Side-chain replacements in a minibinder against a DUF222 protein

The target is a DUF222 domain-containing protein from Actinomycetes.

Target sequence: MNYAQRQADLVSSLVAGADDPAGFDAARLAAARAALLRKRAGEVAAAWPELRLALGTRWSDRFAEWARDRRPAGALSDGWSLARELGAELPPAARVELAARECTHRFDGLGPPIPRRGPALRLVAGHLIVRFGGRMWIWNRNRSSTV

Starting binder sequence: MELTPEQQELFKAFAYLYKALEEMGEEAFLAGYSEEEAAFLRRGREHLKTNYPEQYAKAAAQV

Computed backbone of the complex, before any changes:
Amino acid sequence: MNYAQRQADLVSSLVAGADDPAGFDAARLAAARAALLRKRAGEVAAAWPELRLALGTRWSDRFAEWARDRRPAGALSDGWSLARELGAELPPAARVELAARECTHRFDGLGPPIPRRGPALRLVAGHLIVRFGGRMWIWNRNRSSTV
Amino acid sequence: MELTPEQQELFKAFAYLYKALEEMGEEAFLAGYSEEEAAFLRRGREHLKTNYPEQYAKAAAQV
């Protein structure tokens, strides 16, 4: 038996935990599942800092509730999908973050985001966002006008 | 009138956008924008060409 087979047998045994008291393996699996969701939440927060701030102290719980029955698609895609679902409920900074990502990539919700090559523009939450030549400008139209 | 460095960069970005609009055609280019965004782009293009024609042309040549 090679090492890879021995590891597979160990994992199967832990899952099959047939002689454990009722709920004991279930508690360990639930804890492991929760830990993985927290890890995913951290990765998404790193990619989407304003989305994370928007949900505040409930970030990990809110992400876990949303992600529990969704297959992982990567931090960028998962945050994108969550941000789109929240939409106008998000505070302005998070709505601007989403719109800025919409300027840098195309995302259809199914595959990975694809980088945009040409210019892009968005109007959101009183902000104008323009992306061109790898640079991005964001203006708050309600505070000061440039141009 | 003199443009600040920030204004010059902004004109370059819009010059590129409007150059793409000219090449694709207005209908095809604006189809990817909301009605509000499309209206903003139309007004901005006319505003720049009317009020800052030399600055617009200079910035477009640098794109």

All structures and outcomes are computed rather than measured, with each effect drawn from a comparison of predicted interfaces.

1. Problem: The budget covers only variants predicted to improve binding. Does L10E+K12I+E37D qualify? Solution: It doesn't; predicted binding falls far below that of the parent, here the starting design. In the parent, binder Leu10 rests on target Trp139, Lys12 grazes target Phe132, and Glu37 lies along target residues 121 to 123, hydrogen bonding to the Leu123 backbone. The variant cannot be placed reliably. A charge against tryptophan or a shorter reach to the backbone could be responsible.

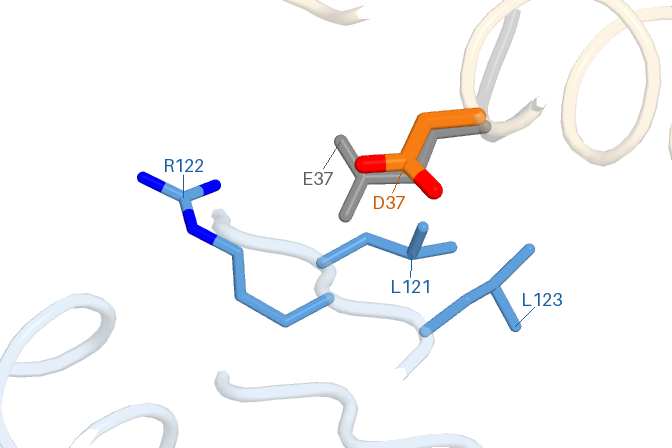
E37D overlaid on the parent's pose, with the old side chain gray, the new one orange, and target Leu121, Arg122 and Leu123 blue. In every panel, a dashed line is a polar contact in that particular model; a bond that most other predictions lack is treated as absent in the text.

2. Problem: For binding to the target, is L17F+F29Y+T50K an upgrade or a downgrade? Solution: A predicted upgrade, and it becomes the parent. In the binder's first helix, Leu17 reaches only target Pro119, whereas Phe17 also covers Ala120 and Leu121, although binder Phe14 and Phe40 lose touch with Leu121. Binder positions 29 and 50 make no lasting contact before or after, so the broad ring at 17 is the likeliest contributor, though it is not tested alone.

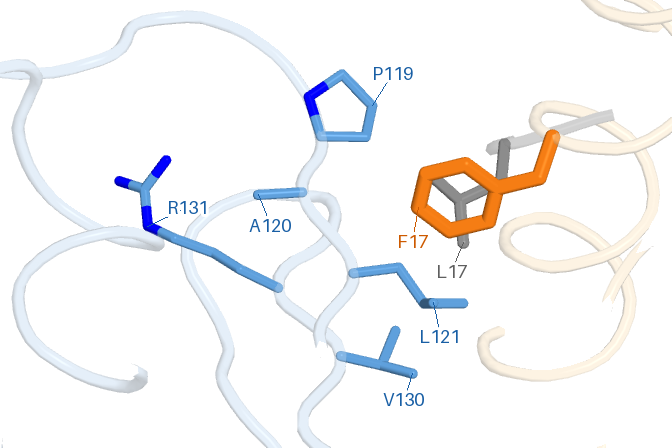
L17F beside target Pro119, Ala120, Leu121 and Val130.

3. Problem: Is the effect of Y18E on predicted affinity enhancing, neutral or detrimental? Solution: Strongly detrimental. Binder Tyr18 has no stable contact with the target, yet the variant has no dependable pose. Contacts do not explain this; the ring may support the binder's own fold.

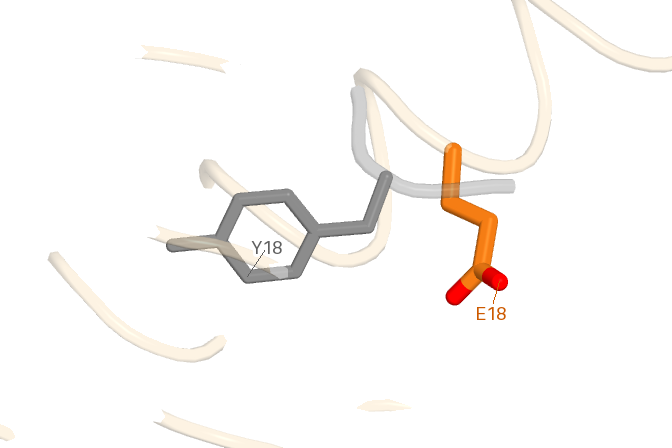
Y18E, with no target residue near enough to draw.

4. Problem: Is E9I+F11I a neutral change as far as binding goes? Solution: No, it is predicted to be beneficial, and both replacements carry forward. Binder Glu9 lies against target Phe132 and Trp137; Ile9 keeps both and adds Trp139. A branched hydrocarbon plausibly suits this aromatic patch better than a carboxylate. Binder position 11 stays off the interface, though an indirect contribution remains possible.

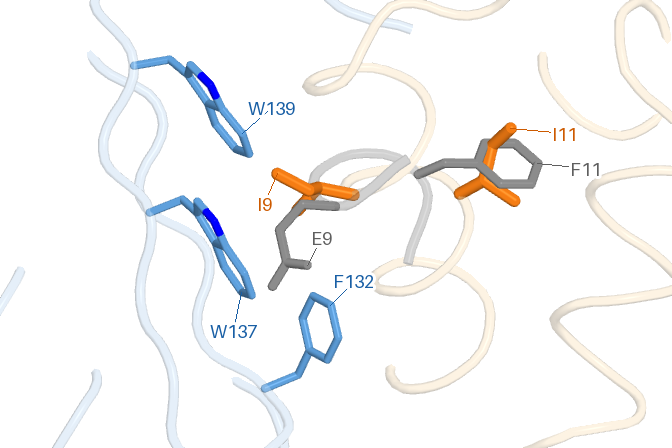
E9I+F11I with target Phe132, Trp137 and Trp139, the old binder overlaid on the new pose.

5. Problem: If we make I9D+Y16F, do we lose affinity? Solution: Yes, predicted affinity falls sharply. Binder Asp9 forms a salt bridge with target Arg135 and keeps Trp137, but gives up Phe132 and Trp139. Binder Phe16 retains the tyrosine's contacts with target Pro119 and Phe132. The new ion pair apparently cannot repay the lost nonpolar packing.

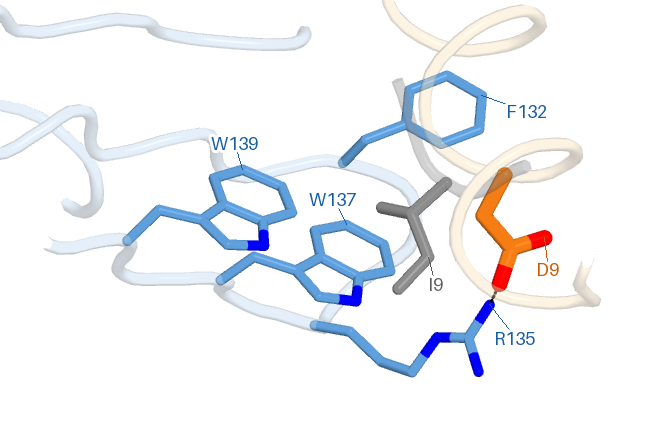
I9D among target Phe132, Arg135, Trp137 and Trp139.

6. Problem: Does I9M+L10F+F40L bind the target more tightly than the parent? Solution: No; modelled binding is much weaker. Each replacement sheds a partner: binder position 9 loses target Trp139, position 10 loses target Val147, and position 40, in the third helix, loses target Leu128. All three stay hydrophobic, which suggests that shape matters too.

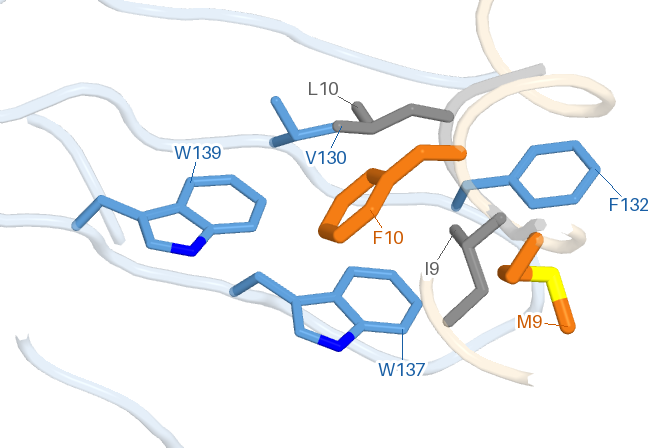
I9M+L10F with target Val130, Phe132, Trp137 and Trp139, the old binder overlaid on the new pose.

7. Problem: Only variants expected to improve binding are worth making. Does L48Y qualify? Solution: It qualifies; predicted binding goes up, and this is the new parent. Leu48, in the binder's third helix, touches target Val147, while Tyr48 only brushes Thr146. Binder Glu6 picks up target Val147, but other contacts disappear, so the contacts offer no clear reason for the gain.

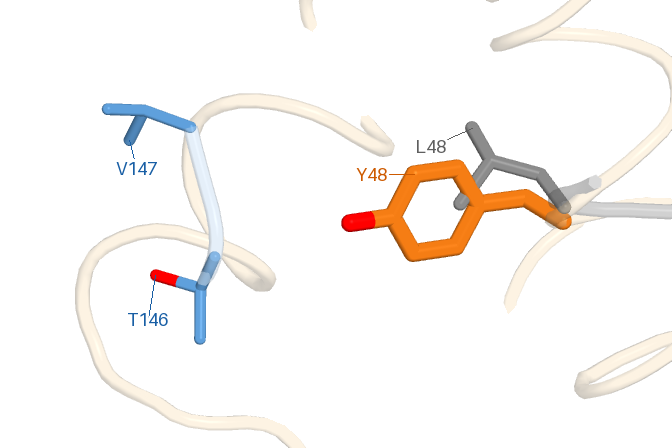
L48Y near target Thr146 and Val147.

8. Problem: Is Y33H an upgrade or a downgrade for binding? Solution: A large predicted downgrade. From a binder loop, Tyr33 presses against target Leu121 and hydrogen bonds to its backbone. His33 merely skims target Leu121 and Arg122, probably because it is too short to supply the same bond and packing.

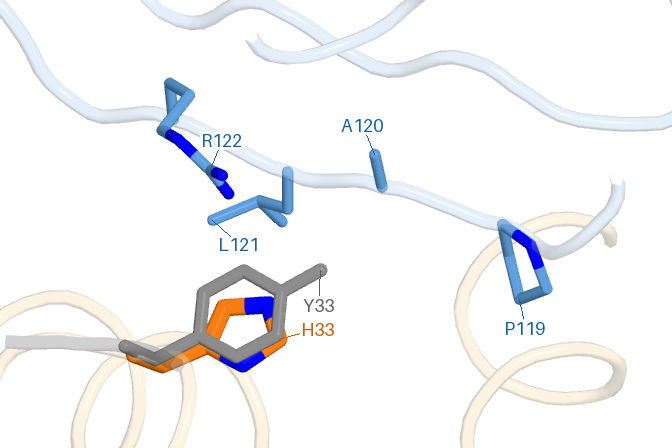
Y33H beside target Pro119, Ala120, Leu121 and Arg122.

9. Problem: How should Y16A+Y33K be classed for affinity: enhancing, neutral or detrimental? Solution: Strongly detrimental in the prediction. Binder Ala16 still meets target Pro119 and Phe132. Binder Lys33, however, loses the hold on target Leu121 and brings a positive charge up to target Arg122. The lost hydrogen bond and likely repulsion make Y33K the main suspect.

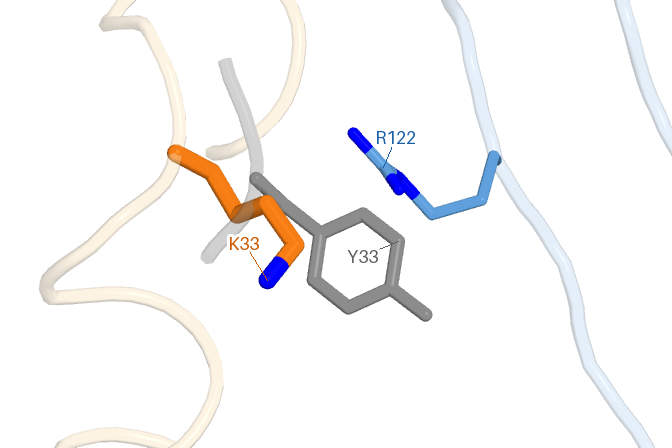
Y33K near target Arg122, the old binder overlaid on the new pose.

10. Problem: Is Q7Y neutral for binding? Solution: No, it is predicted to be detrimental. Gln7, early in the binder's first helix, leans on target Thr146, whereas Tyr7 finds no lasting partner. The bulky ring may fit this target loop less readily than flexible glutamine.

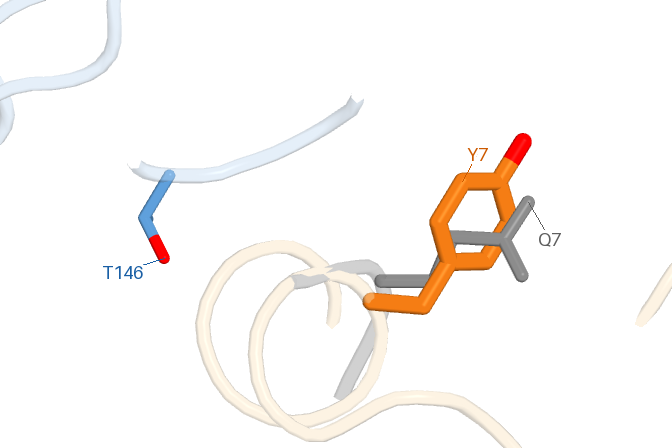
Q7Y near target Thr146.

11. Problem: Does making T4Q+F40L+Y48W cost affinity? Solution: Yes, predicted affinity drops steeply. In the parent, binder Thr4 and Tyr48 only graze target Thr146, while Phe40 spans target Leu121, Leu123 and Leu128. The variant has no trustworthy pose. Removing the ring from that leucine cluster is a plausible cause, but the three effects cannot be separated.

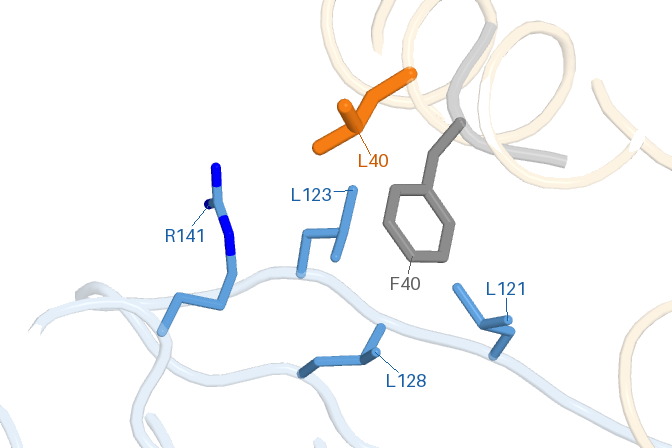
F40L with target Leu121, Leu123, Leu128 and Arg141.

12. Problem: Does E6W+E36M+Y48A bind more tightly than the parent? Solution: No; computed binding is far weaker. The parent's Glu6 sits against target Trp139 and Val147, its Glu36 against target Leu123, and its Tyr48 at the fringe of the interface. With no reliable placement for the variant, contacts cannot show which replacement does the harm.

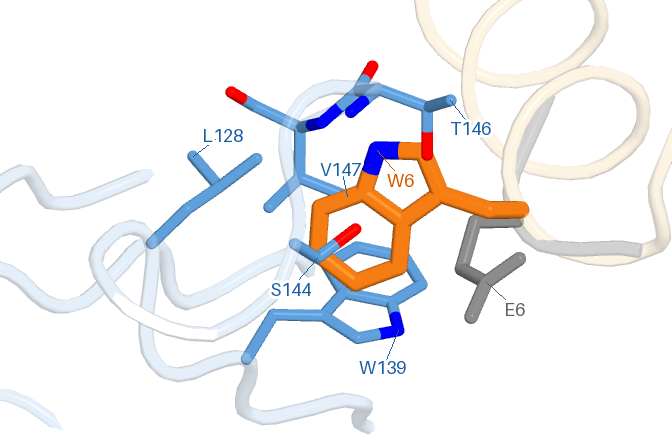
E6W overlaid on the parent's pose, near target Trp139, Thr146 and Val147.

13. Problem: With funds only for improved binders, does L10M+F17Q+G32L qualify? Solution: It doesn't; predicted binding goes down a long way. Binder Met10 keeps target Trp139 and trades Val147 for Leu128 and Thr146, while binder position 32 still just brushes target Arg122. Binder Gln17 loses the ring's whole footprint on target Pro119, Ala120 and Leu121, suggesting that a polar amide serves this nonpolar stretch poorly.

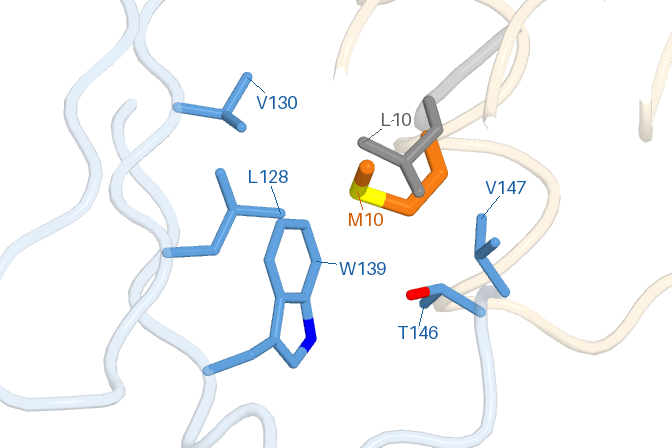
L10M among target Leu128, Trp139, Thr146 and Val147.

14. Problem: For binding, is A20M+E36D an upgrade or a downgrade? Solution: A predicted downgrade. Binder Met20 touches only target Pro119, as alanine does, and binder Asp36 scarcely reaches target Leu123, on which glutamate rests. The added bulk seems to gain nothing, while the shorter acid may sacrifice useful packing.

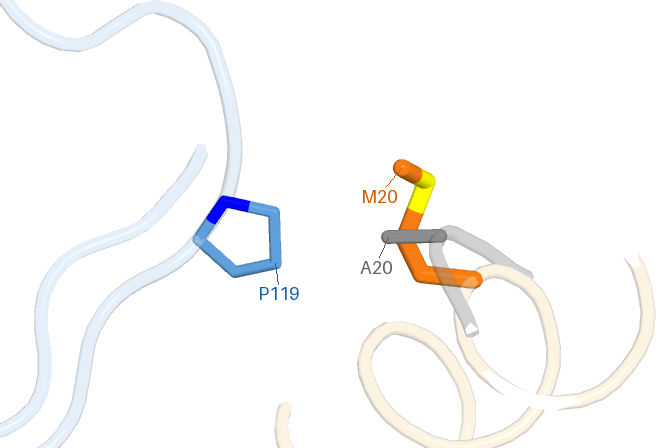
A20M beside target Pro119.

15. Problem: Is P5E enhancing, neutral or detrimental for affinity? Solution: About neutral in the prediction, so the parent stays. Neither proline nor glutamate at binder position 5 engages the target steadily. Binder Glu6 loses target Val147, apparently at little cost.

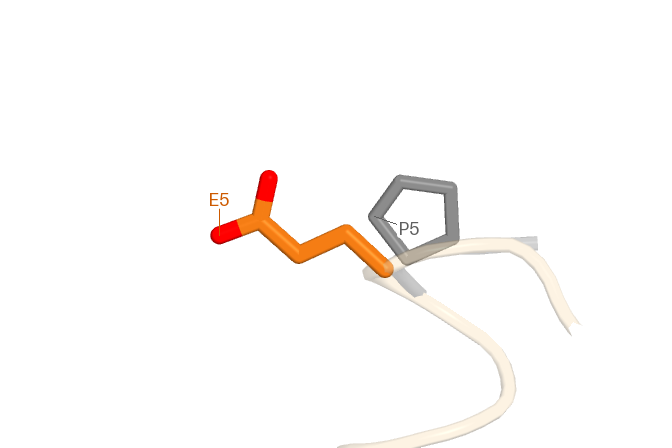
P5E, with no target residue near enough to draw.

16. Problem: As far as binding goes, is E6P+Y16A+L21M neutral? Solution: No, it is predicted to be beneficial, and all three replacements enter the parent. Binder Pro6 keeps target Trp139 and Val147, Ala16 keeps target Pro119 but releases Phe132, and binder position 21 stays off the interface. Binder Leu10 now also reaches target Leu128. Proline is often tolerated in a helix's first turn and stacks well on tryptophan, which may help, but the credit belongs to the set.

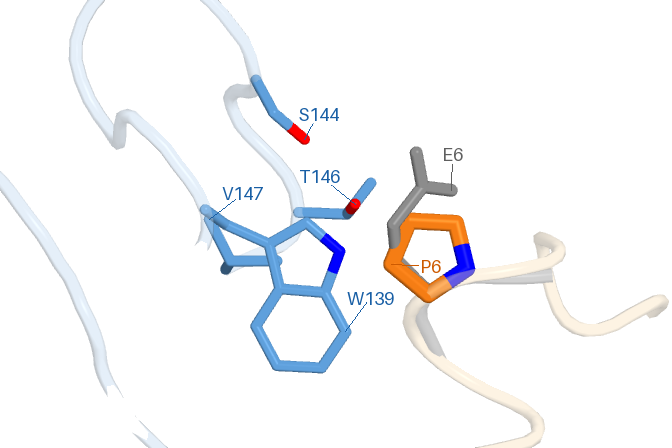
E6P near target Trp139, Ser144, Thr146 and Val147.

17. Problem: If we make L10S, do we lose affinity? Solution: Yes, predicted affinity falls greatly. Binder Leu10 nestles among target Leu128, Trp139 and Val147, and Ser10 holds none of them. Binder Pro6 and Gln7 lose their contacts too, suggesting that the leucine anchors this end of the helix.

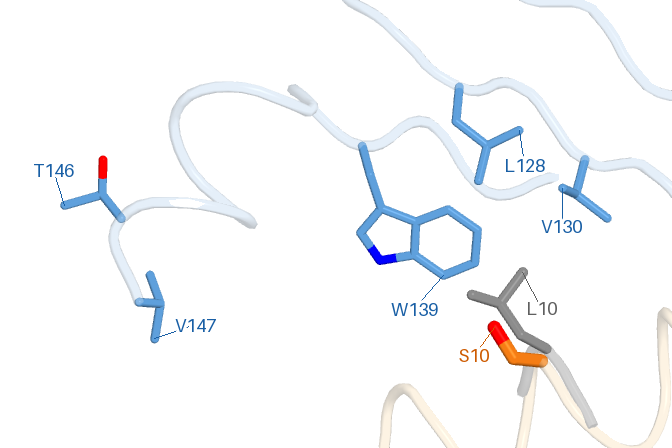
L10S among target Leu128, Val130, Trp139 and Val147.

18. Problem: Does Q7L+F17I+E36Q hold the target more tightly than the parent does? Solution: No; expected binding is much weaker. Binder Leu7 loses target Thr146, and Ile17 keeps target Pro119 but not Ala120 or Leu121. Binder Gln36 still meets target Leu123. The losses point toward positions 7 and 17, where a hydrophobic side chain alone appears insufficient.

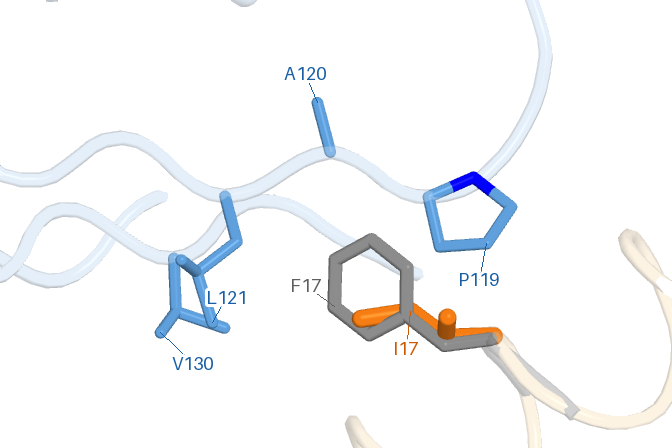
F17I beside target Pro119, Ala120, Leu121 and Val130.

19. Problem: On a budget reserved for better binders, does P6E+Y33K qualify? Solution: It doesn't; predicted binding goes down. Binder Glu6 retains target Trp139 and Val147, but Lys33 forfeits the backbone hydrogen bond to target Leu121 and hardly reaches that residue. Binder Leu10 also slips off target Leu128. Losing the tyrosine probably matters, though either replacement could contribute.

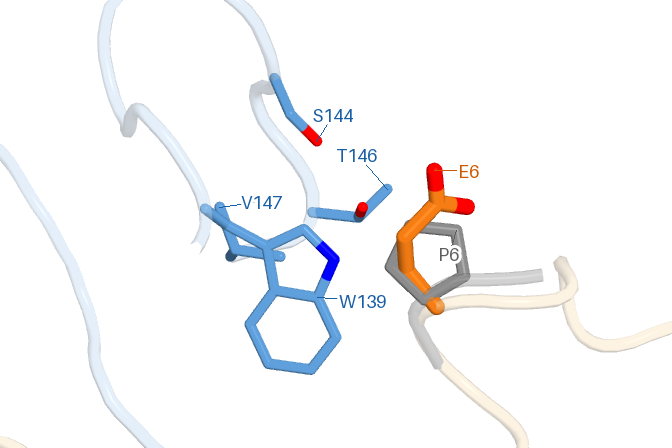
P6E near target Trp139, Ser144, Thr146 and Val147.

The best design overall is variant 16, which carries E6P+E9I+F11I+Y16A+L17F+L21M+F29Y+L48Y+T50K. Its interface is modelled with confidence, and it is predicted to bind far better than the start.

Final binder sequence: MELTPPQQILIKAFAAFYKAMEEMGEEAYLAGYSEEEAAFLRRGREHYKKNYPEQYAKAAAQV

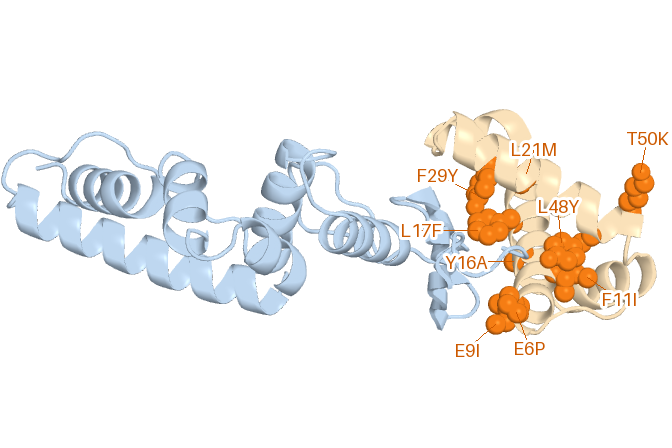
The final complex, with the target pale blue, the binder pale orange, and side chains that differ from the start as orange spheres.

The predictions favor a binder that covers the target's nonpolar strands with closely fitting side chains. In the binder's first helix, that means Ile9 on target Phe132, Trp137 and Trp139, Leu10 among target Leu128, Trp139 and Val147, and an aromatic Phe17 across target Pro119 to Leu121. Binder Pro6 and Gln7 meet the target's terminal loop, and alanine suffices at binder positions 13, 16 and 20. From the third helix, binder Phe40 covers the target's leucine cluster.

They also favor side chains long enough to hydrogen bond to the target's backbone: binder Tyr29 to target Pro119, Tyr33 to target Leu121, and Glu37 to target Leu123. Single replacements give the firmest support for binder Leu10 and Tyr33, and also back Gln7, Tyr18 and Tyr48, the last two for reasons the contacts leave open. The other preferences are inferred from combined changes and the modelled structure.

The predictions argue against acidic or small polar residues at binder positions 9 and 10, removing the rings at 17, 18 or 40, histidine or lysine at 33, and shortening the glutamates at 36 and 37. Neither a new salt bridge nor a different hydrophobic residue should be expected to make up for lost fit.